Researcher: A tryptophan sits beside a glycine in a helix of our target, the uncharacterized 9.2 kDa protein from the Gp55-nrdG intergenic region of phage T4.

The target sequence is: MNPESKLSQRIAEERAKFFQNMKHNGIEDEVFLNWFWNNKYAACEGALSLSVAMMYEGWKGAKKFSLRASAFLDNKILT

The starting minibinder, 78 residues long, is: MSLAEFLFTLSDEEIQELINFFEDSFKKKDISEEKIREVFVKVDPKAEPFIKEIAAAPRKVYFFLIGIRDLRKFLRNS

This is the structural model for those sequences.
């Protein structure tokens, strides 16, 4: 087994663990979880529970607010 | 209006200005209610009712703002 295959397997296992833990804690939005894994996970590893929860609340709320505003504004982002 | 609802009304530029404030303040370890009031009310005077709530949990507000900013970036790029 080459070292690159072993590293890729370890990364995939860690990702699966993260997703499972998040779903256990009620964070099931796969778009958000993919984004957090790809963009925030490494920087937030030492404080995951606070950072992921509050980022998720901001993400969710902005999505709901954006959808309402988009219906209002038709063809613009929120401004 | 709740703090969350107020924050959702802010522009991308205003959100980023607040994020920058928190990151600088955490780095310098000099965050205070008065500094929070100064930056938030400058961004939008409607922030005044929420200053104490923000000051009580600044890291929570910081992470919340990052969630807003990056969802908006995600939507622009999708």
């Amino acid at each position: 087994m080459n070292p690159e295959s072993k590293l890729s397997q370890r990364i995939a296992e860690e990702r699966a663990k993260f997703f499972q833990n998040m779903k256990h804690n009620g964070i099931e939005d796969e778009v958000f979880l993919n984004w957090f894994w790809n963009n925030k996970y490494a920087a937030c590893e030492g404080a995951l529970s606070l950072s992921v929860a509050m980022m998720y609340e901001g993400w969710k709320g902005a999505k709901k607010f954006s959808l309402r505003a988009s219906a209002f504004l038709d063809n613009k982002i929120l401004t | 209006m709740s703090l969350a609802e107020f924050l959702f009304t802010l522009s991308d530029e205003e959100i980023q200005e607040l994020i920058n404030f928190f990151e600088d303040s955490f780095k310098k370890k000099d965050i205070s209610e008065e500094k929070i009031r100064e930056v938030f009310v400058k961004v939008d005077p409607k922030a005044e009712p929420f200053i104490k709530e923000i000051a009580a949990a600044p890291r929570k507000v910081y992470f919340f703002l990052i969630g807003i900013r990056d969802l908006r970036k995600f939507l622009r790029n999708s």

Modeller: Every structure and outcome here is computed rather than measured. Each trial is compared with the best design so far, the parent sequence.

Researcher: What happens with binder phenylalanine 8 to proline, threonine 9 to tyrosine and phenylalanine 74 to aspartate?

Modeller: The combination is predicted to be deleterious. In the parent, Phe8 and Thr9 in helix 1 touch target Phe65, while Phe74 in helix 5 meets target Val31 and Trp59. The mutant has no reliable pose. Proline may disturb its helix and aspartate may suit a nonpolar patch poorly, but their effects cannot be separated.

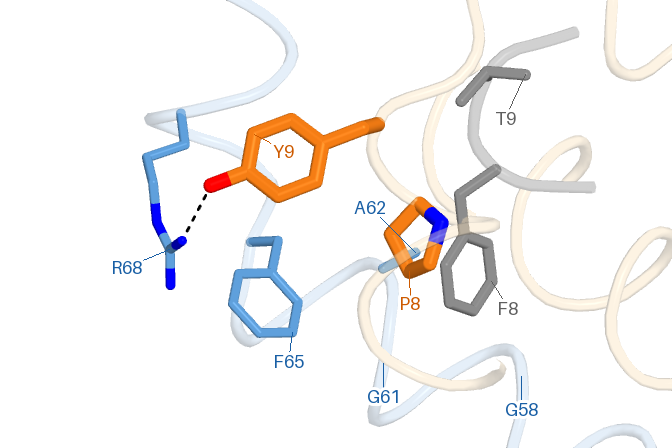
Phenylalanine 8 to proline and threonine 9 to tyrosine near target Gly61, Ala62 and Phe65, with old side chains gray, new ones orange and target residues blue. Only one of the repeated predictions is pictured each time, with dashes for its possible hydrogen bonds; the text goes by what most predictions agree on, which may be fewer bonds.

Researcher: And phenylalanine 74 to glutamate alone?

Modeller: That is predicted to bind worse. A charge replaces the ring lying against target Val31 and Trp59, and the binder's placement becomes uncertain. This patch probably prefers a hydrophobic partner.

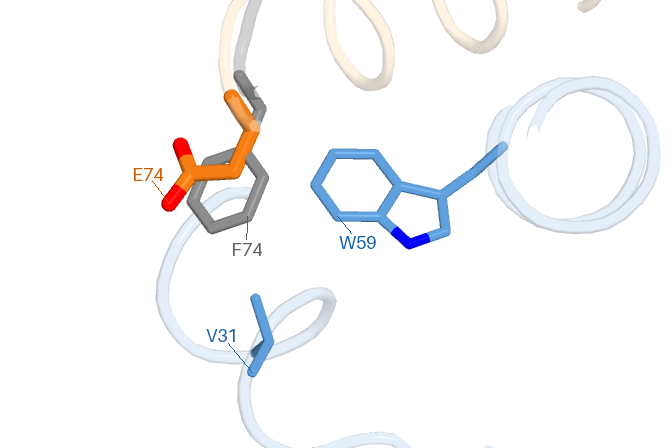
Phenylalanine 74 to glutamate beside target Val31 and Trp59.

Researcher: What about phenylalanine 64 to isoleucine, isoleucine 66 to glutamate and glycine 67 to glutamine?

Modeller: Together they are computed to be strongly unfavorable. Along the parent's helix 5, Phe64 covers target Met54, Glu57 and Gly58, Ile66 meets target Met55, and Gly67 just grazes the same target helix. No dependable arrangement emerges for the mutant. Ring loss, a buried charge or crowding by glutamine could each contribute.

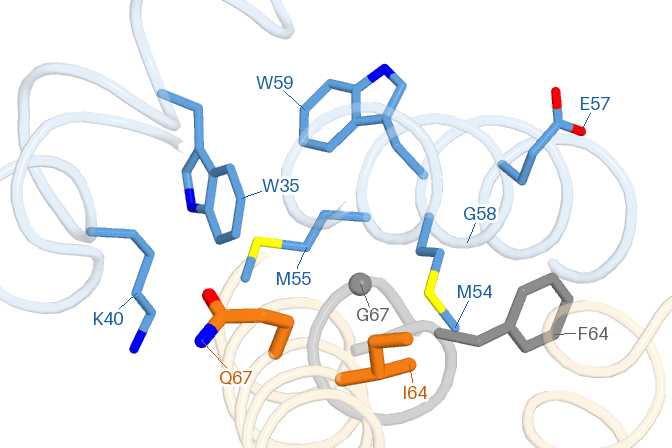
Phenylalanine 64 to isoleucine and glycine 67 to glutamine near target Met54, Met55, Gly58 and Trp59.

Researcher: How does phenylalanine 63 to leucine fare?

Modeller: It is predicted to bind far worse. Phe63, in helix 5, nestles against target Leu50, Ser51, Met54 and Met55, whereas the leucine variant cannot be placed with confidence. Since leucine is also hydrophobic, the ring's size or flat shape seems to matter.

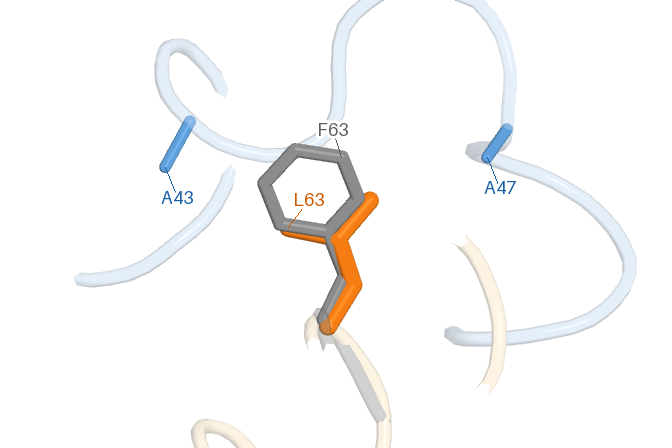
Phenylalanine 63 to leucine, with the old binder laid onto the new pose, near target Ala43 and Ala47.

Researcher: And leucine 71 to alanine?

Modeller: This mutation is computed to be favorable and enters the parent sequence. Leu71, in helix 5, touches target Trp59, Ala62 and Lys63. Alanine keeps only Trp59, while binder Leu75 gains contact with target Lys63. A smaller side chain may let the helices settle together more comfortably.

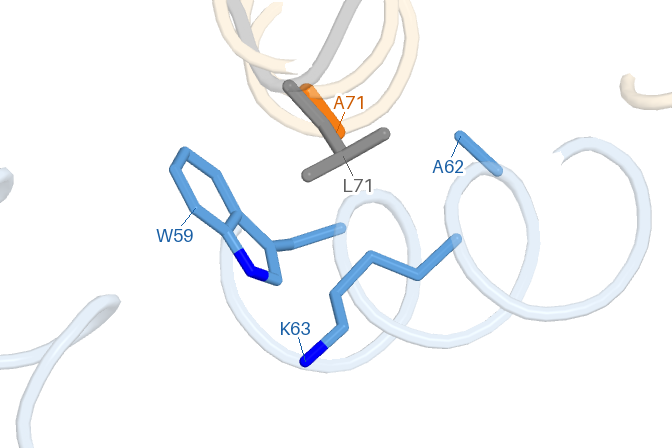
Leucine 71 to alanine beside target Trp59, Ala62 and Lys63.

Researcher: What comes of phenylalanine 63 to tyrosine, arginine 72 to phenylalanine and leucine 75 to methionine?

Modeller: The set is predicted to be beneficial, and all three carry forward. Tyr63 keeps the old ring's partners. Further along helix 5, Phe72 rests on target Ala62, which arginine only brushes, and Met75 reaches target Ser66 as well as Lys63. Fuller packing may explain the gain, though no single mutation can take the credit.

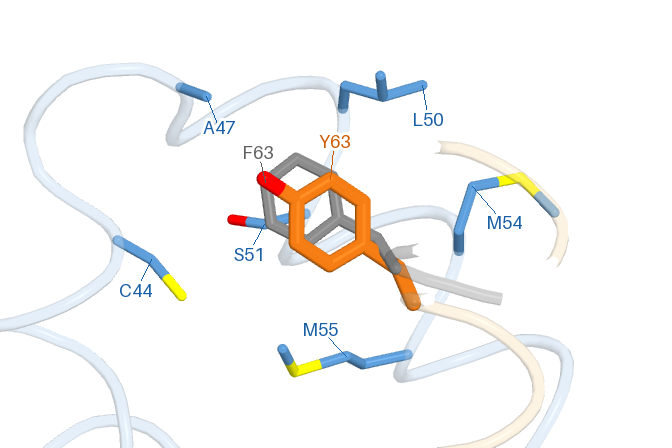
Phenylalanine 63 to tyrosine among target Leu50, Ser51, Met54 and Met55.

Researcher: What about phenylalanine 8 to leucine, threonine 9 to valine and phenylalanine 64 to asparagine?

Modeller: Predicted binding is much worse. Leu8 and Val9 retain their predecessors' contacts, but Asn64 trades the ring's packing for a hydrogen bond to the backbone of target Met54. Binder Lys60 and Ile68 lose target Leu50 and Ala62, respectively, although Phe72 gains target Phe65. The hydrogen bond may be poor compensation for the ring, but this trial does not isolate that exchange.

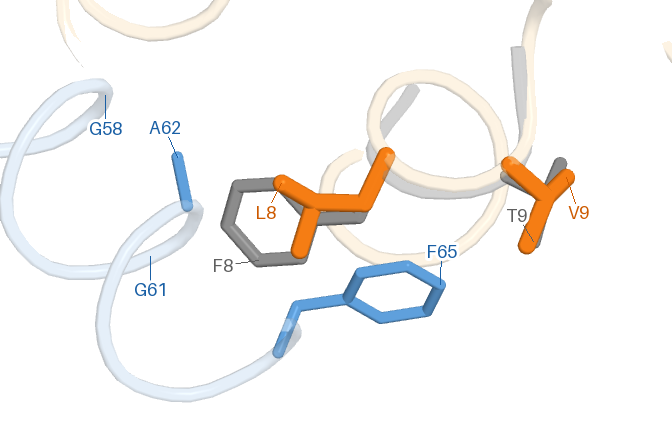
Phenylalanine 8 to leucine and threonine 9 to valine near target Gly61, Ala62 and Phe65.

Researcher: And threonine 9 to tyrosine, phenylalanine 64 to leucine and isoleucine 68 to threonine?

Modeller: These are predicted to be highly deleterious. In the parent, Thr9 meets target Phe65, and Phe64 and Ile68 converge on target Gly58. The new pose is too uncertain to interpret. Glycine leaves a helix surface open to nonpolar cover, which these mutations may erode.

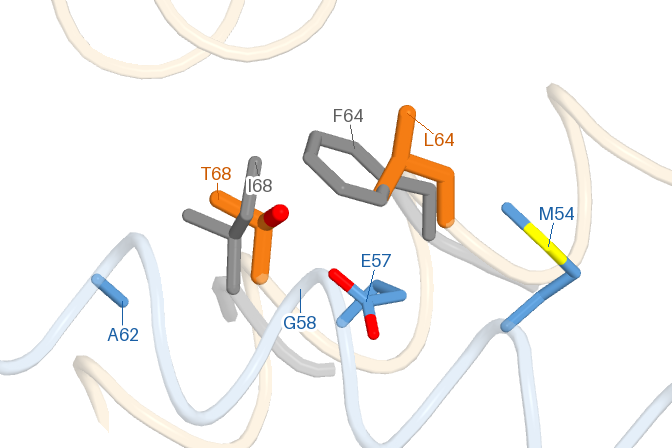
Phenylalanine 64 to leucine and isoleucine 68 to threonine near target Met54, Glu57, Gly58 and Ala62.

Researcher: What does arginine 69 to glutamate do?

Modeller: It is predicted to be neutral, so the parent sequence stands. Arg69, in helix 5, lies near the similarly charged target Lys40. Glutamate removes that pairing but finds no lasting partner. Elsewhere, binder Asp70 gains a hydrogen bond to target Trp35 while Phe8 and Tyr63 lose some packing, so the changes may cancel.

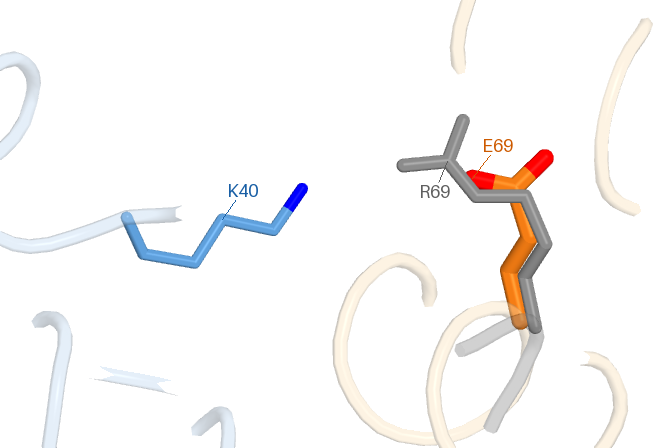
Arginine 69 to glutamate near target Lys40.

Researcher: How about glutamate 5 to tryptophan, lysine 60 to methionine and aspartate 70 to methionine?

Modeller: Computed binding is essentially unchanged, and none is kept. Trp5 newly reaches target Phe65, and Met60 touches target Leu50 and Met54 just as lysine does. Met70 lies against target Trp35 and Trp59 but gives up aspartate's salt bridge to Lys40. Added packing may merely offset that loss.

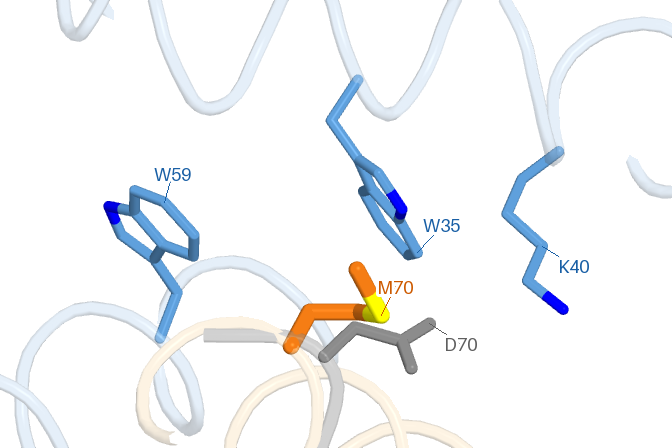
Aspartate 70 to methionine beside target Trp35, Lys40 and Trp59.

Researcher: And methionine 75 to glutamine?

Modeller: The mutation is computed to be unfavorable. Glutamine retains target Lys63 but loses Ser66. Among other shifts, binder Asp70 loses its salt bridge and Phe74 trades target Val31 for Trp35. A polar amide may pack less well here than methionine's nonpolar tip.

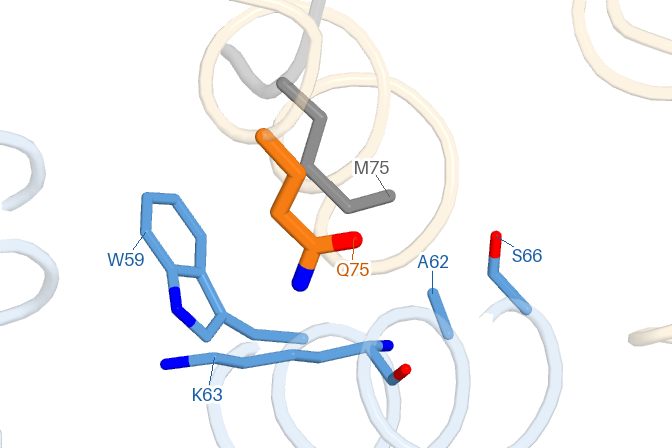
Methionine 75 to glutamine near target Ala62, Lys63 and Ser66.

Researcher: What about methionine 75 to lysine?

Modeller: This too is predicted to bind worse. Contact with target Ser66 again disappears, and new backbone hydrogen bonds from binder Leu10 and Ser11 to target Arg68 apparently do not compensate. Both replacements are long and flexible, suggesting that methionine's hydrophobicity matters.

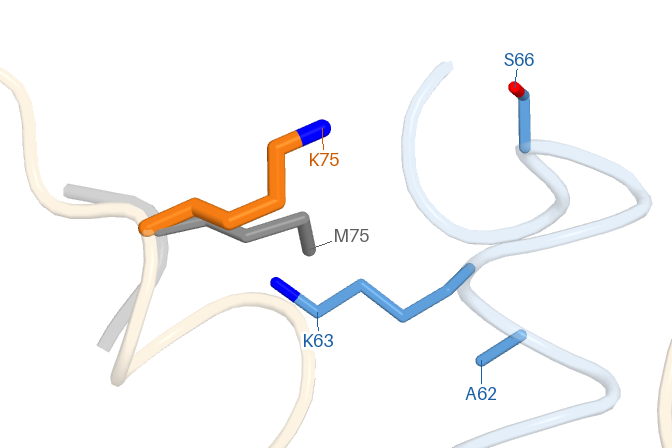
Methionine 75 to lysine near target Ala62, Lys63 and Ser66.

Researcher: How does phenylalanine 64 to tyrosine fare?

Modeller: The predicted effect is neutral, and phenylalanine stays. Tyrosine still covers target Glu57 and Gly58, though it loses Met54. Keeping an aromatic ring may be enough here.

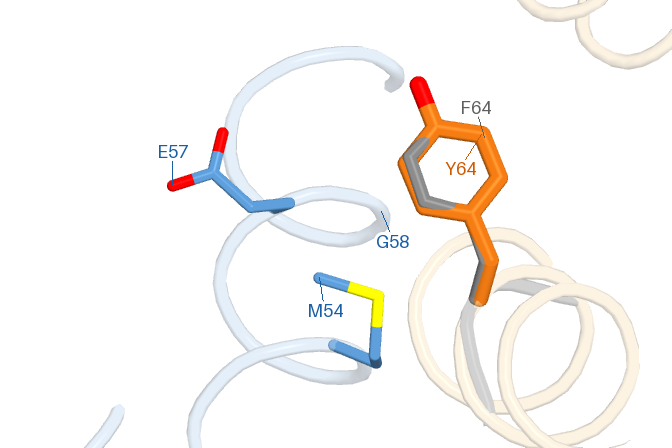
Phenylalanine 64 to tyrosine beside target Met54, Glu57 and Gly58.

Researcher: And phenylalanine 8 to valine with isoleucine 68 to valine?

Modeller: The pair is predicted to bind better and joins the parent sequence. Val8 keeps target Gly61 and Phe65, Val68 keeps target Gly58, and both release Ala62. Binder Met75 now reaches that alanine and Phe72 gains target Phe65, while Tyr63 loses target Met54. Smaller side chains may make room for their neighbours, though neither mutation is tested alone.

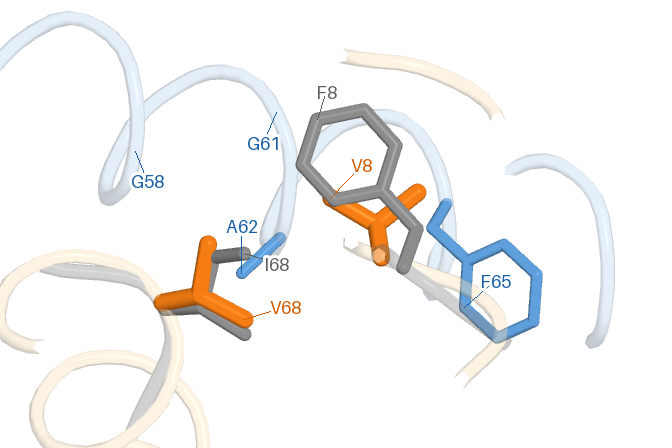
Phenylalanine 8 to valine and isoleucine 68 to valine near target Gly58, Gly61, Ala62 and Phe65.

Researcher: Which design comes out best overall?

Modeller: The one carrying Val8, Tyr63, Val68, Ala71, Phe72 and Met75. It is predicted to bind far better than the start, with a confidently modelled interface.

Its sequence is: MSLAEFLVTLSDEEIQELINFFEDSFKKKDISEEKIREVFVKVDPKAEPFIKEIAAAPRKVYYFLIGVRDAFKFMRNS

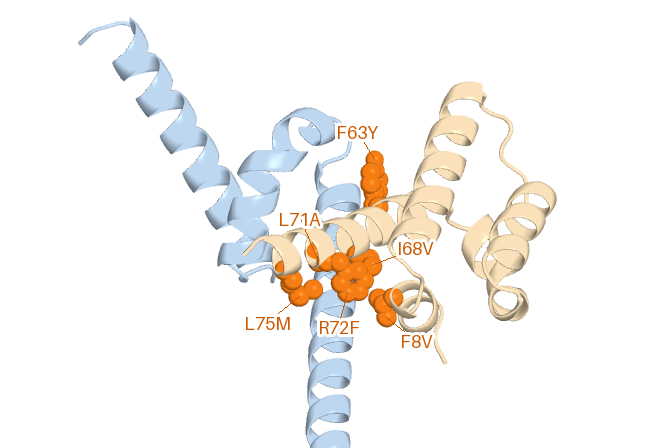
The whole final complex, with the target pale blue, the binder pale orange and side chains that differ from the start as orange spheres.

Researcher: What does this target want from a binder?

Modeller: The predictions favor a largely nonpolar face on helix 5, with aromatic rings at position 63 against target Leu50 and Met55, at 64 over target Gly58, and at 74 against target Val31 and Trp59. They favor small alanine at 71, also against Trp59, and methionine at 75 by target Lys63 and Ser66. Valines at 8 and 68 and phenylalanine at 72 suit the target stretch from Gly58 to Phe65, although that evidence comes from combined mutations.

They disfavor leucine at 63, negative charge at 74, and glutamine or lysine at 75. Removing the ring at 64 also looks risky, since every combination that does so is predicted to bind far worse.